Q: How does a binder cover a patch of greasy side chains bordered by lysines, burying hydrocarbon without stranding charges? That is the problem at this site on RpfG, a cyclic di-GMP phosphodiesterase response regulator from Spirochaetota.

The target sequence is MTMAMVAALESANFYFDEETGNHIKRISLLSEYIARAAGLDEFFVKAIKMYSPLHDIGKVGVEKQILLKPGKLTQEEFEVVKEHVRIGFRILDNNAIDPIAKNIVLYHHEKWCGSGYPEGLAGEAIPLEARIVSIADVYDALVSERIYKPAFPVAEALEIIRNERGVSFDPFLADTFLSGMEKMAPSGKLPFVLEEA

The starting 79-residue minibinder is SEEEKKELIKYLIEYFKFLLEEGETEIILEFIQALSESLEEAIEMARRFIEEQDDEELNEVLEELIEILRRRIEEEEAQ

Modelled complex:
Amino acid sequence: MTMAMVAALESANFYFDEETGNHIKRISLLSEYIARAAGLDEFFVKAIKMYSPLHDIGKVGVEKQILLKPGKLTQEEFEVVKEHVRIGFRILDNNAIDPIAKNIVLYHHEKWCGSGYPEGLAGEAIPLEARIVSIADVYDALVSERIYKPAFPVAEALEIIRNERGVSFDPFLADTFLSGMEKMAPSGKLPFVLEEA
Amino acid sequence: SEEEKKELIKYLIEYFKFLLEEGETEIILEFIQALSESLEEAIEMARRFIEEQDDEELNEVLEELIEILRRRIEEEEAQ
Repeated sequence: MTMAMVAALESANFYFDEETGNHIKRISLLSEYIARAAGLDEFFVKAIKMYSPLHDIGKVGVEKQILLKPGKLTQEEFEVVKEHVRIGFRILDNNAIDPIAKNIVLYHHEKWCGSGYPEGLAGEAIPLEARIVSIADVYDALVSERIYKPAFPVAEALEIIRNERGVSFDPFLADTFLSGMEKMAPSGKLPFVLEEA
Repeated sequence: SEEEKKELIKYLIEYFKFLLEEGETEIILEFIQALSESLEEAIEMARRFIEEQDDEELNEVLEELIEILRRRIEEEEAQ
């Protein structure tokens, strides 16, 4: 993994800026794509399409000066940002809300290898919906222009995802995502290009 | 806090705009019922937010949400 690729992955995990409406749509489309390409049933595909945009709802409880900070967060600031998963879970902590939504919010930063947060879950202990949204969120962060980084070309973003296969990402879901994206890249439209097209 | 509540409302408006575009009115209603004390309170909060700022795009979404909530209240009163 090149130094630029390492820095990009760190940016995807540490820095939060965004235009919320477009991010919502992109994450929904990417998550739906991964779920459908993985052969999951249509009830689950619809659920992840509708609920994946909630993943960052807890950012409302994180100080704006940290969320919008240009440059690298300190470790202390990163610990504050990590709280958005628990804040988001508390916002949605109601029995009427679908568990898929709550699992996405709480666990979308868990890593396959067990080095994620908030609990350090590993492998299949991470809910499937969270494993899918994790890939979608990181990919979108890589290909989107942000305050602290330029957008990566799609090919470089895919290489970063490939290098994190089995580390950050469920290897089956990563393979599924990569295979589909590679087949589509020469010929057409991908969800990484927003509804403007 | 009051600032956090305002930020949550902005997030929810964008999320509900997405759900409206997908035609998922029932999901919107489930979230509003889970997150507020009543549908009437949700309408009042939406009206207050319209008064407190002048974003026409957000206000269009809020007016559509108010209409959805009013229809649900009318349906429940007809039972």

A: Every structure and binding effect here is computed rather than measured. Each design is compared with the parent sequence, the best so far, and substitutions always refer to the binder.

Q: In helix 1, Glu7 pairs with target Lys64, and Tyr15 hydrogen-bonds to the target's Met50 backbone. In helix 2, Phe31 meets target Tyr51, Leu54, Leu92 and Ile97. Briefly: Glu7Asp, Tyr15Leu, Phe31Trp and binding?

A: They impair it greatly, by prediction. Asp7 keeps the salt bridge, but Leu15 lacks the hydrogen bond and Trp31 misses target Leu92 and Ile97. Either loss could contribute.

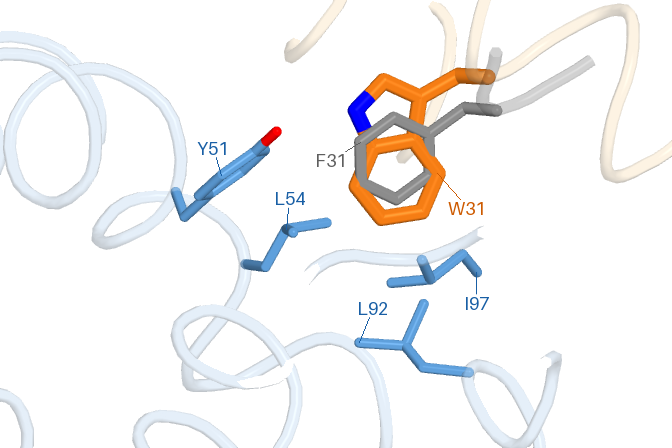
Phe31Trp, with the old side chain gray, the new orange, and target Tyr51, Leu54, Leu92 and Ile97 blue. These views use one predicted model apiece and draw its polar contacts as dashes; the description keeps to bonds found in a majority of the models.

Q: Binder Glu4 touches target Gly61, while Glu22 in helix 1 and Glu24 in the following loop pair with target Lys49 and Lys46. Do Glu4Lys, Glu22Ile and Glu24Leu reduce binding?

A: Yes, predicted binding falls sharply, and no reliable placement emerges. Removing three acids and adding a lysine probably suits this lysine-rich surface poorly.

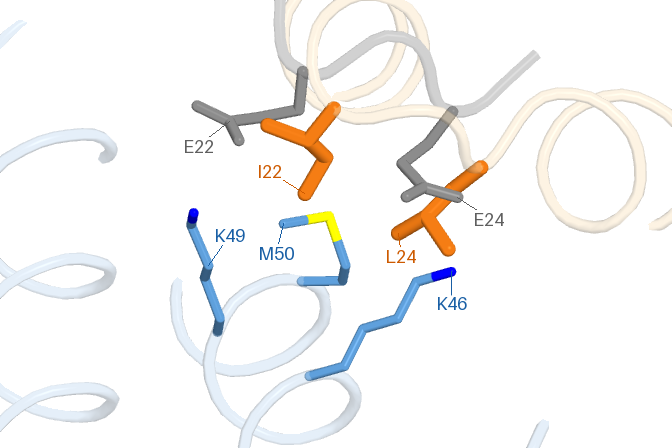
Glu24Leu and Glu22Ile, overlaid on the parent's pose, with target Lys46, Lys49 and Met50.

Q: Binder Glu7 lies against target Val60 and Lys64, and Glu14 grazes target Thr20, Gly21 and Ile24. Does binding survive Glu7Arg and Glu14Pro intact?

A: Yes, and it is predicted to improve, so both enter the parent sequence. Arg7 hydrogen-bonds to the backbone of target Lys59, Val60 and Val62, and Pro14 rests on target Ile24. Arginine's bonds plausibly outweigh repulsion from target Lys64, though neither substitution is tested alone.

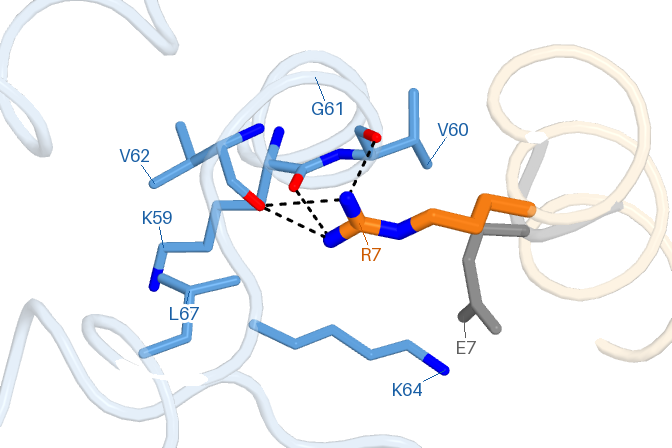
Glu7Arg with target Lys59, Val60, Val62 and Lys64.

Q: Binder Tyr11 hydrogen-bonds to the backbone of target Pro53 and Ile57, Pro14 meets target Ile24, and Glu64 in helix 4 has no lasting contact. What of Tyr11Phe, Pro14Ser and Glu64Ile?

A: Little predicted effect, so the parent stays. Phe11 lies against target Leu54 and Ile57, Ser14 skims target Ile24, and Ile64 finds no partner. Neither the hydroxyl nor the proline seems essential.

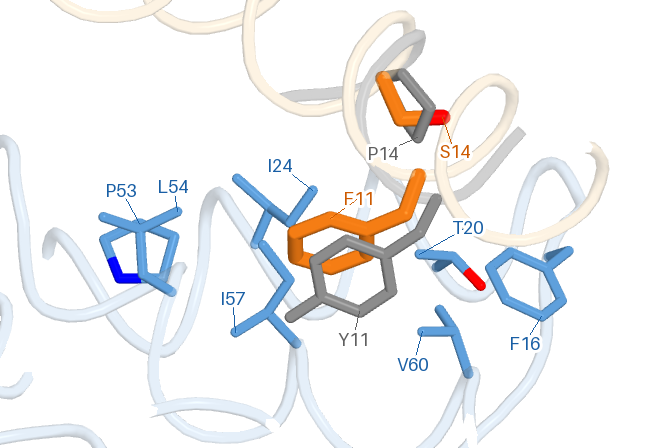
Tyr11Phe and Pro14Ser with target Ile24, Pro53, Leu54 and Ile57.

Q: Binder Leu19 and Ile27 lie by target Met50, and Phe31 covers the patch around target Leu54. Do Leu19Asp, Ile27Thr and Phe31Met reduce binding?

A: Yes, severely in the prediction, which cannot place the binder with confidence. Adding polarity and removing a ring probably spoils the hydrophobic face.

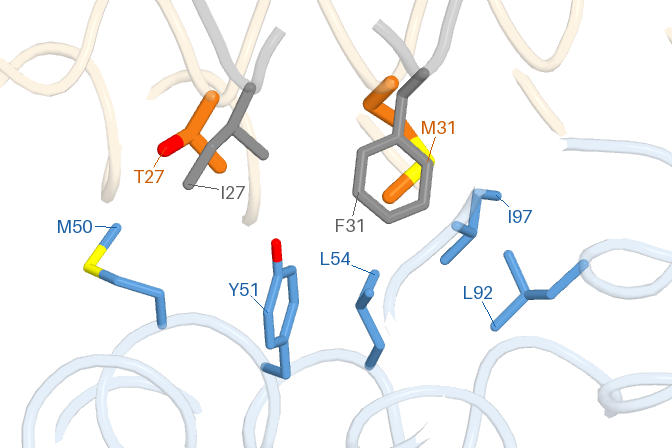
Phe31Met and Ile27Thr with target Met50, Tyr51, Leu54, Leu92 and Ile97.

Q: Binder Arg7 holds the target backbone, and Glu24 pairs with target Lys46. Does binding survive Arg7Lys and Glu24Phe intact?

A: No, modelled binding weakens greatly. Lys7 retains only target Val60, while Phe24 leans on target Lys46 and Met50. Lysine apparently cannot reproduce arginine's spread of hydrogen bonds, although the bulky loop residue may also cost something.

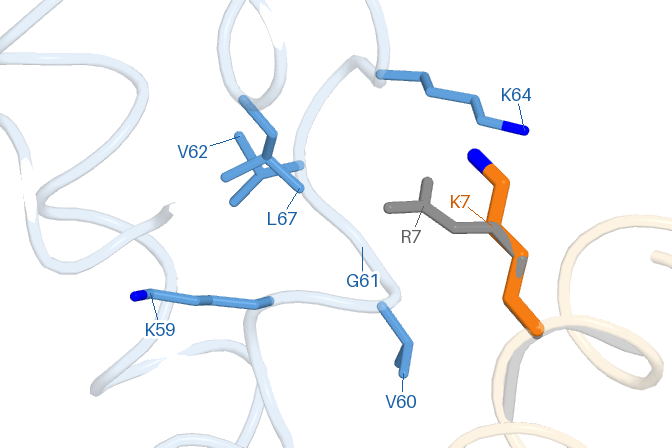
Arg7Lys with target Lys59, Val60, Val62 and Lys64.

Q: Binder Leu8 touches target Ile57, Val60 and Ile91, Tyr15 covers target Pro53 and Leu54, and Ala34 in helix 2 meets target Asn94 and Ile97. Briefly: Leu8Ile, Tyr15Asp, Ala34Leu and binding?

A: A large predicted loss, with no dependable complex to inspect. Burying an aspartate or crowding position 34 could be responsible.

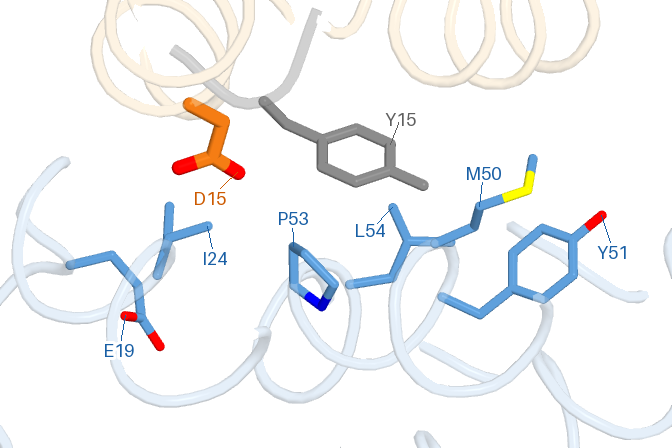
Tyr15Asp with target Met50, Pro53 and Leu54.

Q: Binder Ile27 touches target Met50, one turn from Phe31 on its hydrophobic patch. Do Ile27Tyr and Phe31Trp reduce binding?

A: No, computed binding holds, though neither is kept. Tyr27 reaches target Met50 and Tyr51, and this time Trp31 retains phenylalanine's partners. There seems to be room for larger rings.

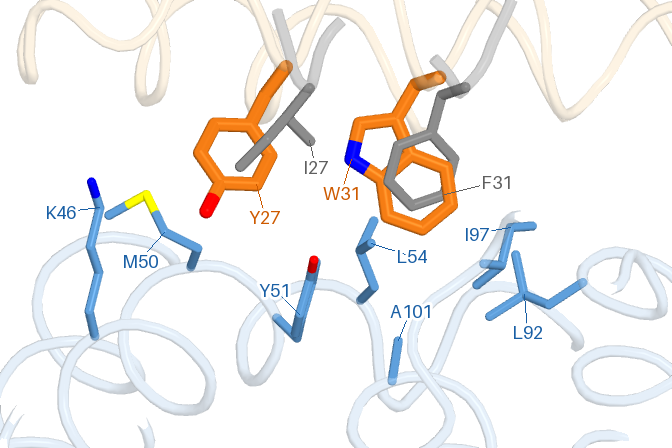
Phe31Trp and Ile27Tyr with target Met50, Tyr51, Leu54, Leu92 and Ile97.

Q: Binder Pro14 and Phe18 share target Ile24, Phe18 also meets target Ser28 and Met50, and Glu24 pairs with target Lys46. Does binding survive Pro14Trp, Phe18Val and Glu24Tyr intact?

A: No, it is predicted to weaken drastically, leaving the binder's position uncertain. Valine may leave a hollow where the ring sits, or the added aromatics may crowd the interface.

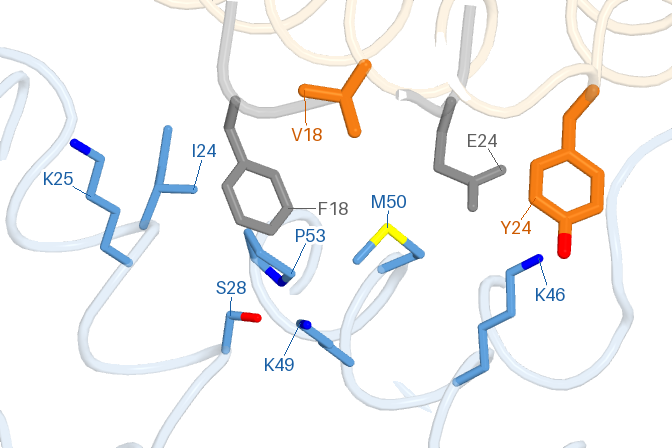
Phe18Val and Glu24Tyr, overlaid on the parent's pose, with target Ile24, Ser28, Lys46 and Met50.

Q: Binder Glu4 and Glu30 lack steady partners in this parent, while Tyr11 contacts target Phe16, Asp56, Ile57 and Val60. What do Glu4Ile, Tyr11Phe and Glu30Ile do to binding?

A: They improve it, by prediction, and all join the parent sequence. Ile4 brushes target Val60 and Gly61, Phe11 settles among target Glu19, Leu54, Asp56, Ile57 and Val60, and Ile30 reaches target Ala96. Binder Ile27 also gains target Tyr51, so broader hydrophobic contact along helix 2 may contribute.

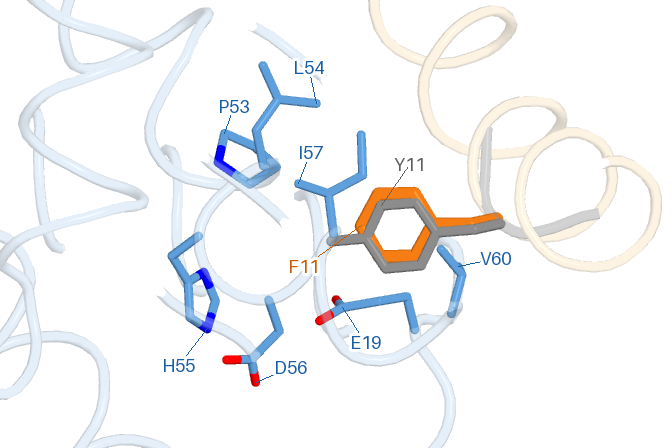
Tyr11Phe with target Glu19, Leu54, Asp56, Ile57 and Val60.

Q: Binder Ile4 only skims the target, whereas Ala34 nestles against target Asn94 and Ile97. Do Ile4Gln and Ala34Trp reduce binding?

A: Yes, the expected reduction is large. Gln4 remains peripheral, but Trp34 trades alanine's partners for target Ile91, which binder Leu35 loses. Tryptophan is probably too large here.

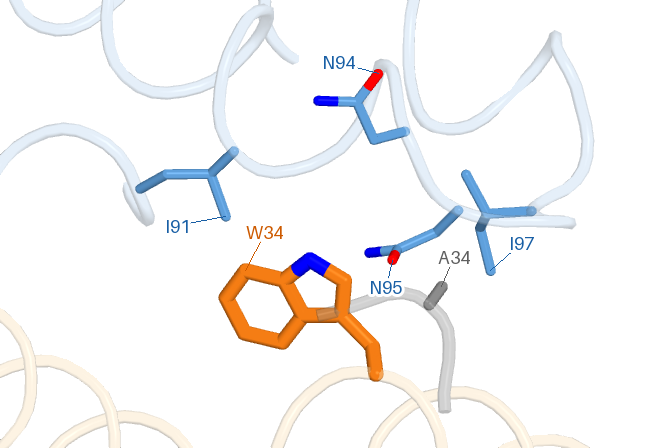
Ala34Trp with target Ile91, Asn94 and Ile97.

Q: Binder Ile4 grazes target Val60, Arg7 bonds to the nearby backbone, and Ile30 touches target Ala96. Does binding survive Ile4Val, Arg7Gln and Ile30Tyr intact?

A: No, predicted binding weakens. Val4 stays marginal, Gln7 touches target Val60 and Lys64 without the backbone bonds, and Tyr30 has no stable partner. The latter two changes are the likelier causes.

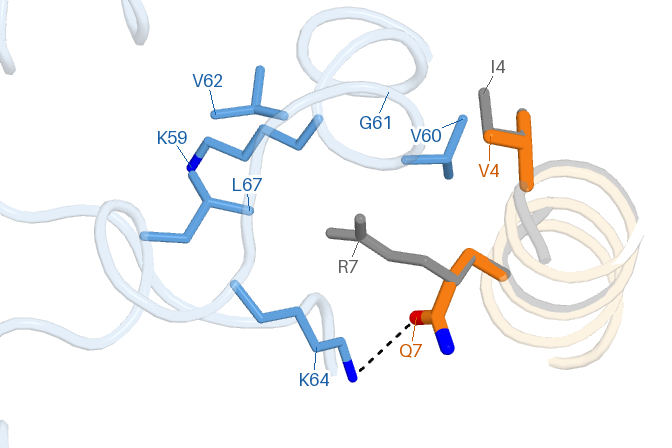
Arg7Gln and Ile4Val with target Lys59, Val60, Gly61, Val62 and Lys64.

Q: Binder Ile4 sits lightly by target Val60 and Gly61, and Glu64 has no regular contact. Briefly: Ile4Glu, Glu64Ile and binding?

A: Essentially no computed effect, and the parent stands. Glu4 makes the same glancing contacts and Ile64 none, suggesting that Ile4 contributes little to the earlier gain.

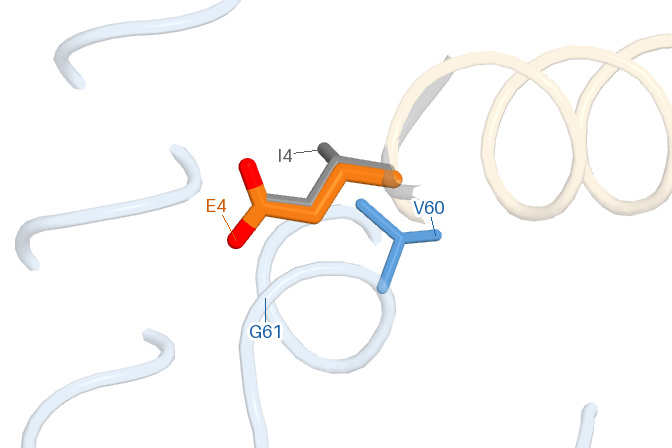
Ile4Glu with target Val60 and Gly61.

Q: Binder Glu22 and Glu24 pair with target Lys49 and Lys46, and Leu35 rests on target Ile91. Do Glu22Lys, Glu24Leu and Leu35Tyr reduce binding?

A: Yes, steeply in the prediction, with no trustworthy arrangement. Lys22 may repel target Lys49, but the other substitutions could share the blame.

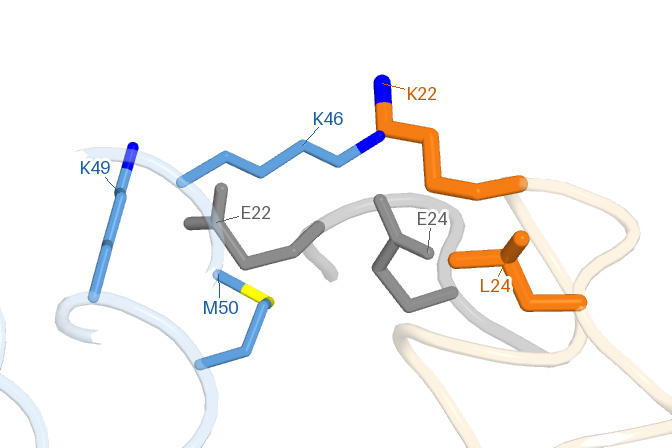
Glu24Leu and Glu22Lys, overlaid on the parent's pose, with target Lys46, Lys49 and Met50.

Q: Binder Phe11 sits among target Leu54, Asp56 and Ile57, and Ala34 adjoins target Asn94. Does binding survive Phe11Asp and Ala34Glu intact?

A: No, modelled binding weakens greatly and the binder shifts. Asp11 pairs with target Lys64, Glu34 scarcely reaches target Ile91, and Arg7 loses its bonds to target Lys59 and Val60. Both acids probably resist burial.

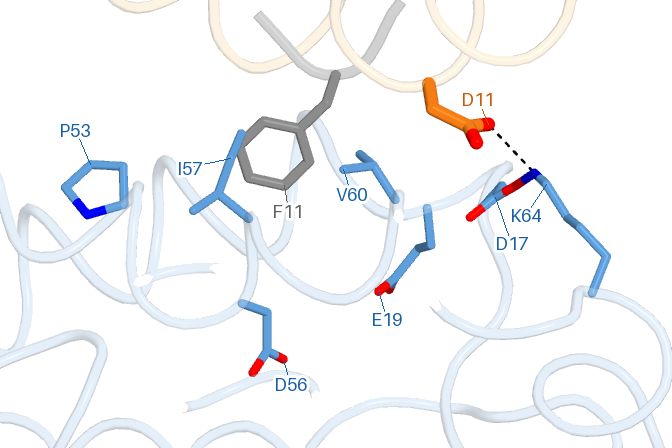
Phe11Asp with target Glu19, Asp56, Ile57, Val60 and Lys64.

Q: Binder Tyr15 bonds to the target's Met50 backbone and covers its Pro53 and Leu54, while Glu24 pairs with target Lys46. What of Tyr15Ala with Glu24Thr?

A: Predicted binding is badly impaired. Ala15 merely brushes target Ile24 and Leu54, and Thr24 keeps only target Met50. Losing tyrosine's ring and hydrogen bond is a likely cause.

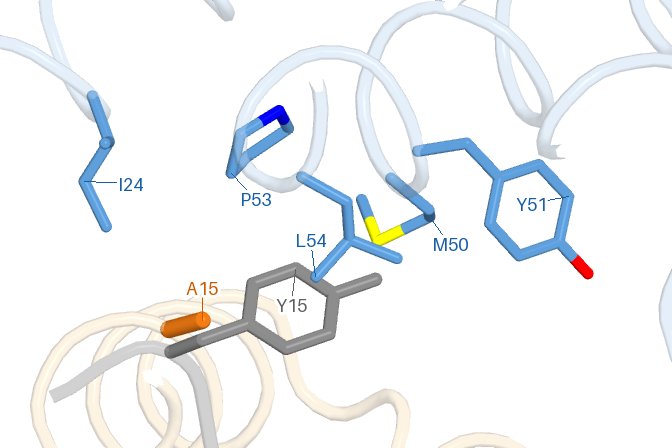
Tyr15Ala with target Ile24, Met50, Pro53 and Leu54.

Q: The backbone of binder Ala34 bonds to target Asn94, and Leu35 meets target Ile91. Do Ala34Asn and Leu35Glu reduce binding?

A: Yes, computed binding drops. Asn34 hydrogen-bonds to target Asn94 and the target's Ile91 backbone, but Glu35 hardly reaches that isoleucine. The new bonds may not repay the cost of shedding water and losing leucine's contact.

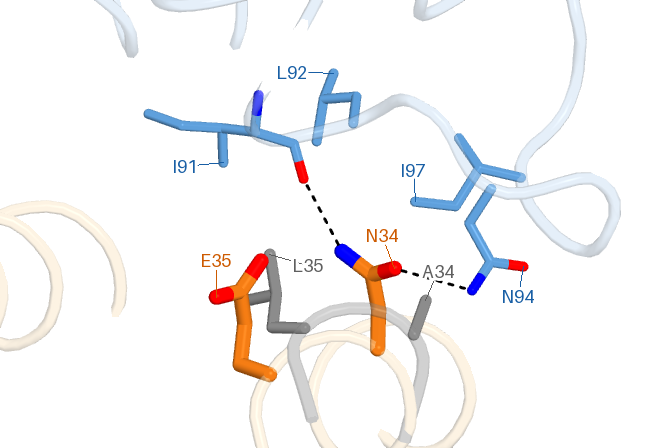
Ala34Asn and Leu35Glu with target Ile91, Asn94 and Ile97.

Q: Binder Leu12 in helix 1 skims target Leu54 and Ile57, and Glu24 pairs with target Lys46. Does binding survive Leu12Met and Glu24Ala intact?

A: Yes, about intact by prediction, and the parent stays. Met12 rests on target Leu54, while Ala24 only grazes target Met50. That salt bridge appears dispensable, unless methionine compensates.

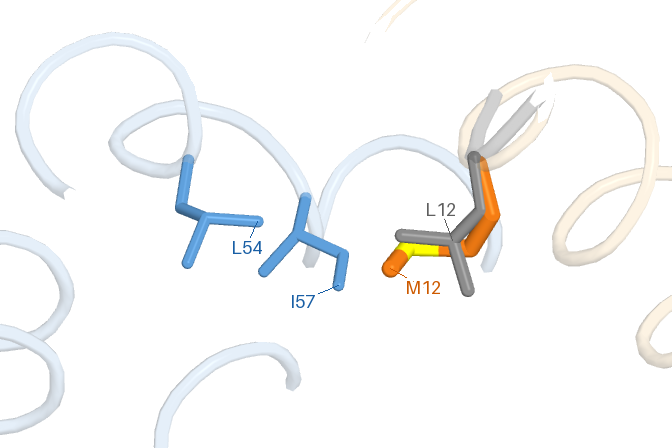
Leu12Met with target Leu54 and Ile57.

Q: Which design is best overall?

A: The one carrying Glu4Ile, Glu7Arg, Tyr11Phe, Glu14Pro and Glu30Ile. It is predicted to bind far better than the start, with a confidently modelled interface.

Its sequence is SEEIKKRLIKFLIPYFKFLLEEGETEIILIFIQALSESLEEAIEMARRFIEEQDDEELNEVLEELIEILRRRIEEEEAQ

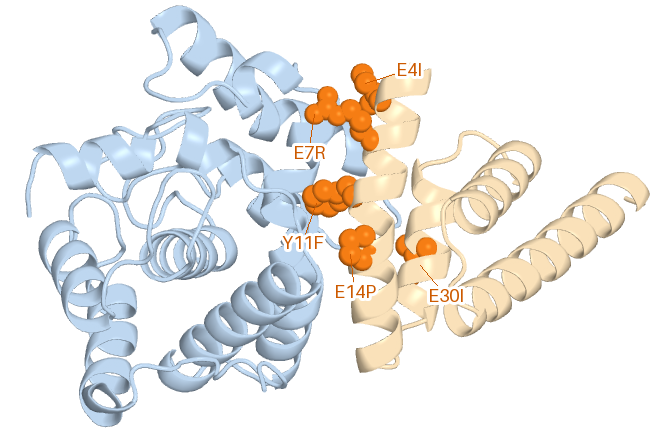
The whole final complex, with the target pale blue, the binder pale orange and side chains that differ from the start as orange spheres.

Q: What does this target want from a binder?

A: The predictions favor a hydrophobic face across two helices with polar anchors at its edges, though grouped substitutions make individual roles inferences. On binder helix 1, they favor Arg7 for backbone hydrogen bonds, Leu8 beside an aromatic ring at 11, Tyr15 and Phe18. On helix 2, they favor hydrophobic residues at 27, 30 and 35, an aromatic at 31 and a small Ala34. Binder Glu21 and Glu22 complement target Lys25 and Lys49, while binder positions 4 and 64 seem permissive.

The predictions disfavor acids at binder positions 11, 15, 34 and 35, removing the central rings, bulk at 34, replacing Arg7 even with lysine, and stripping the acids from 22 and 24 together.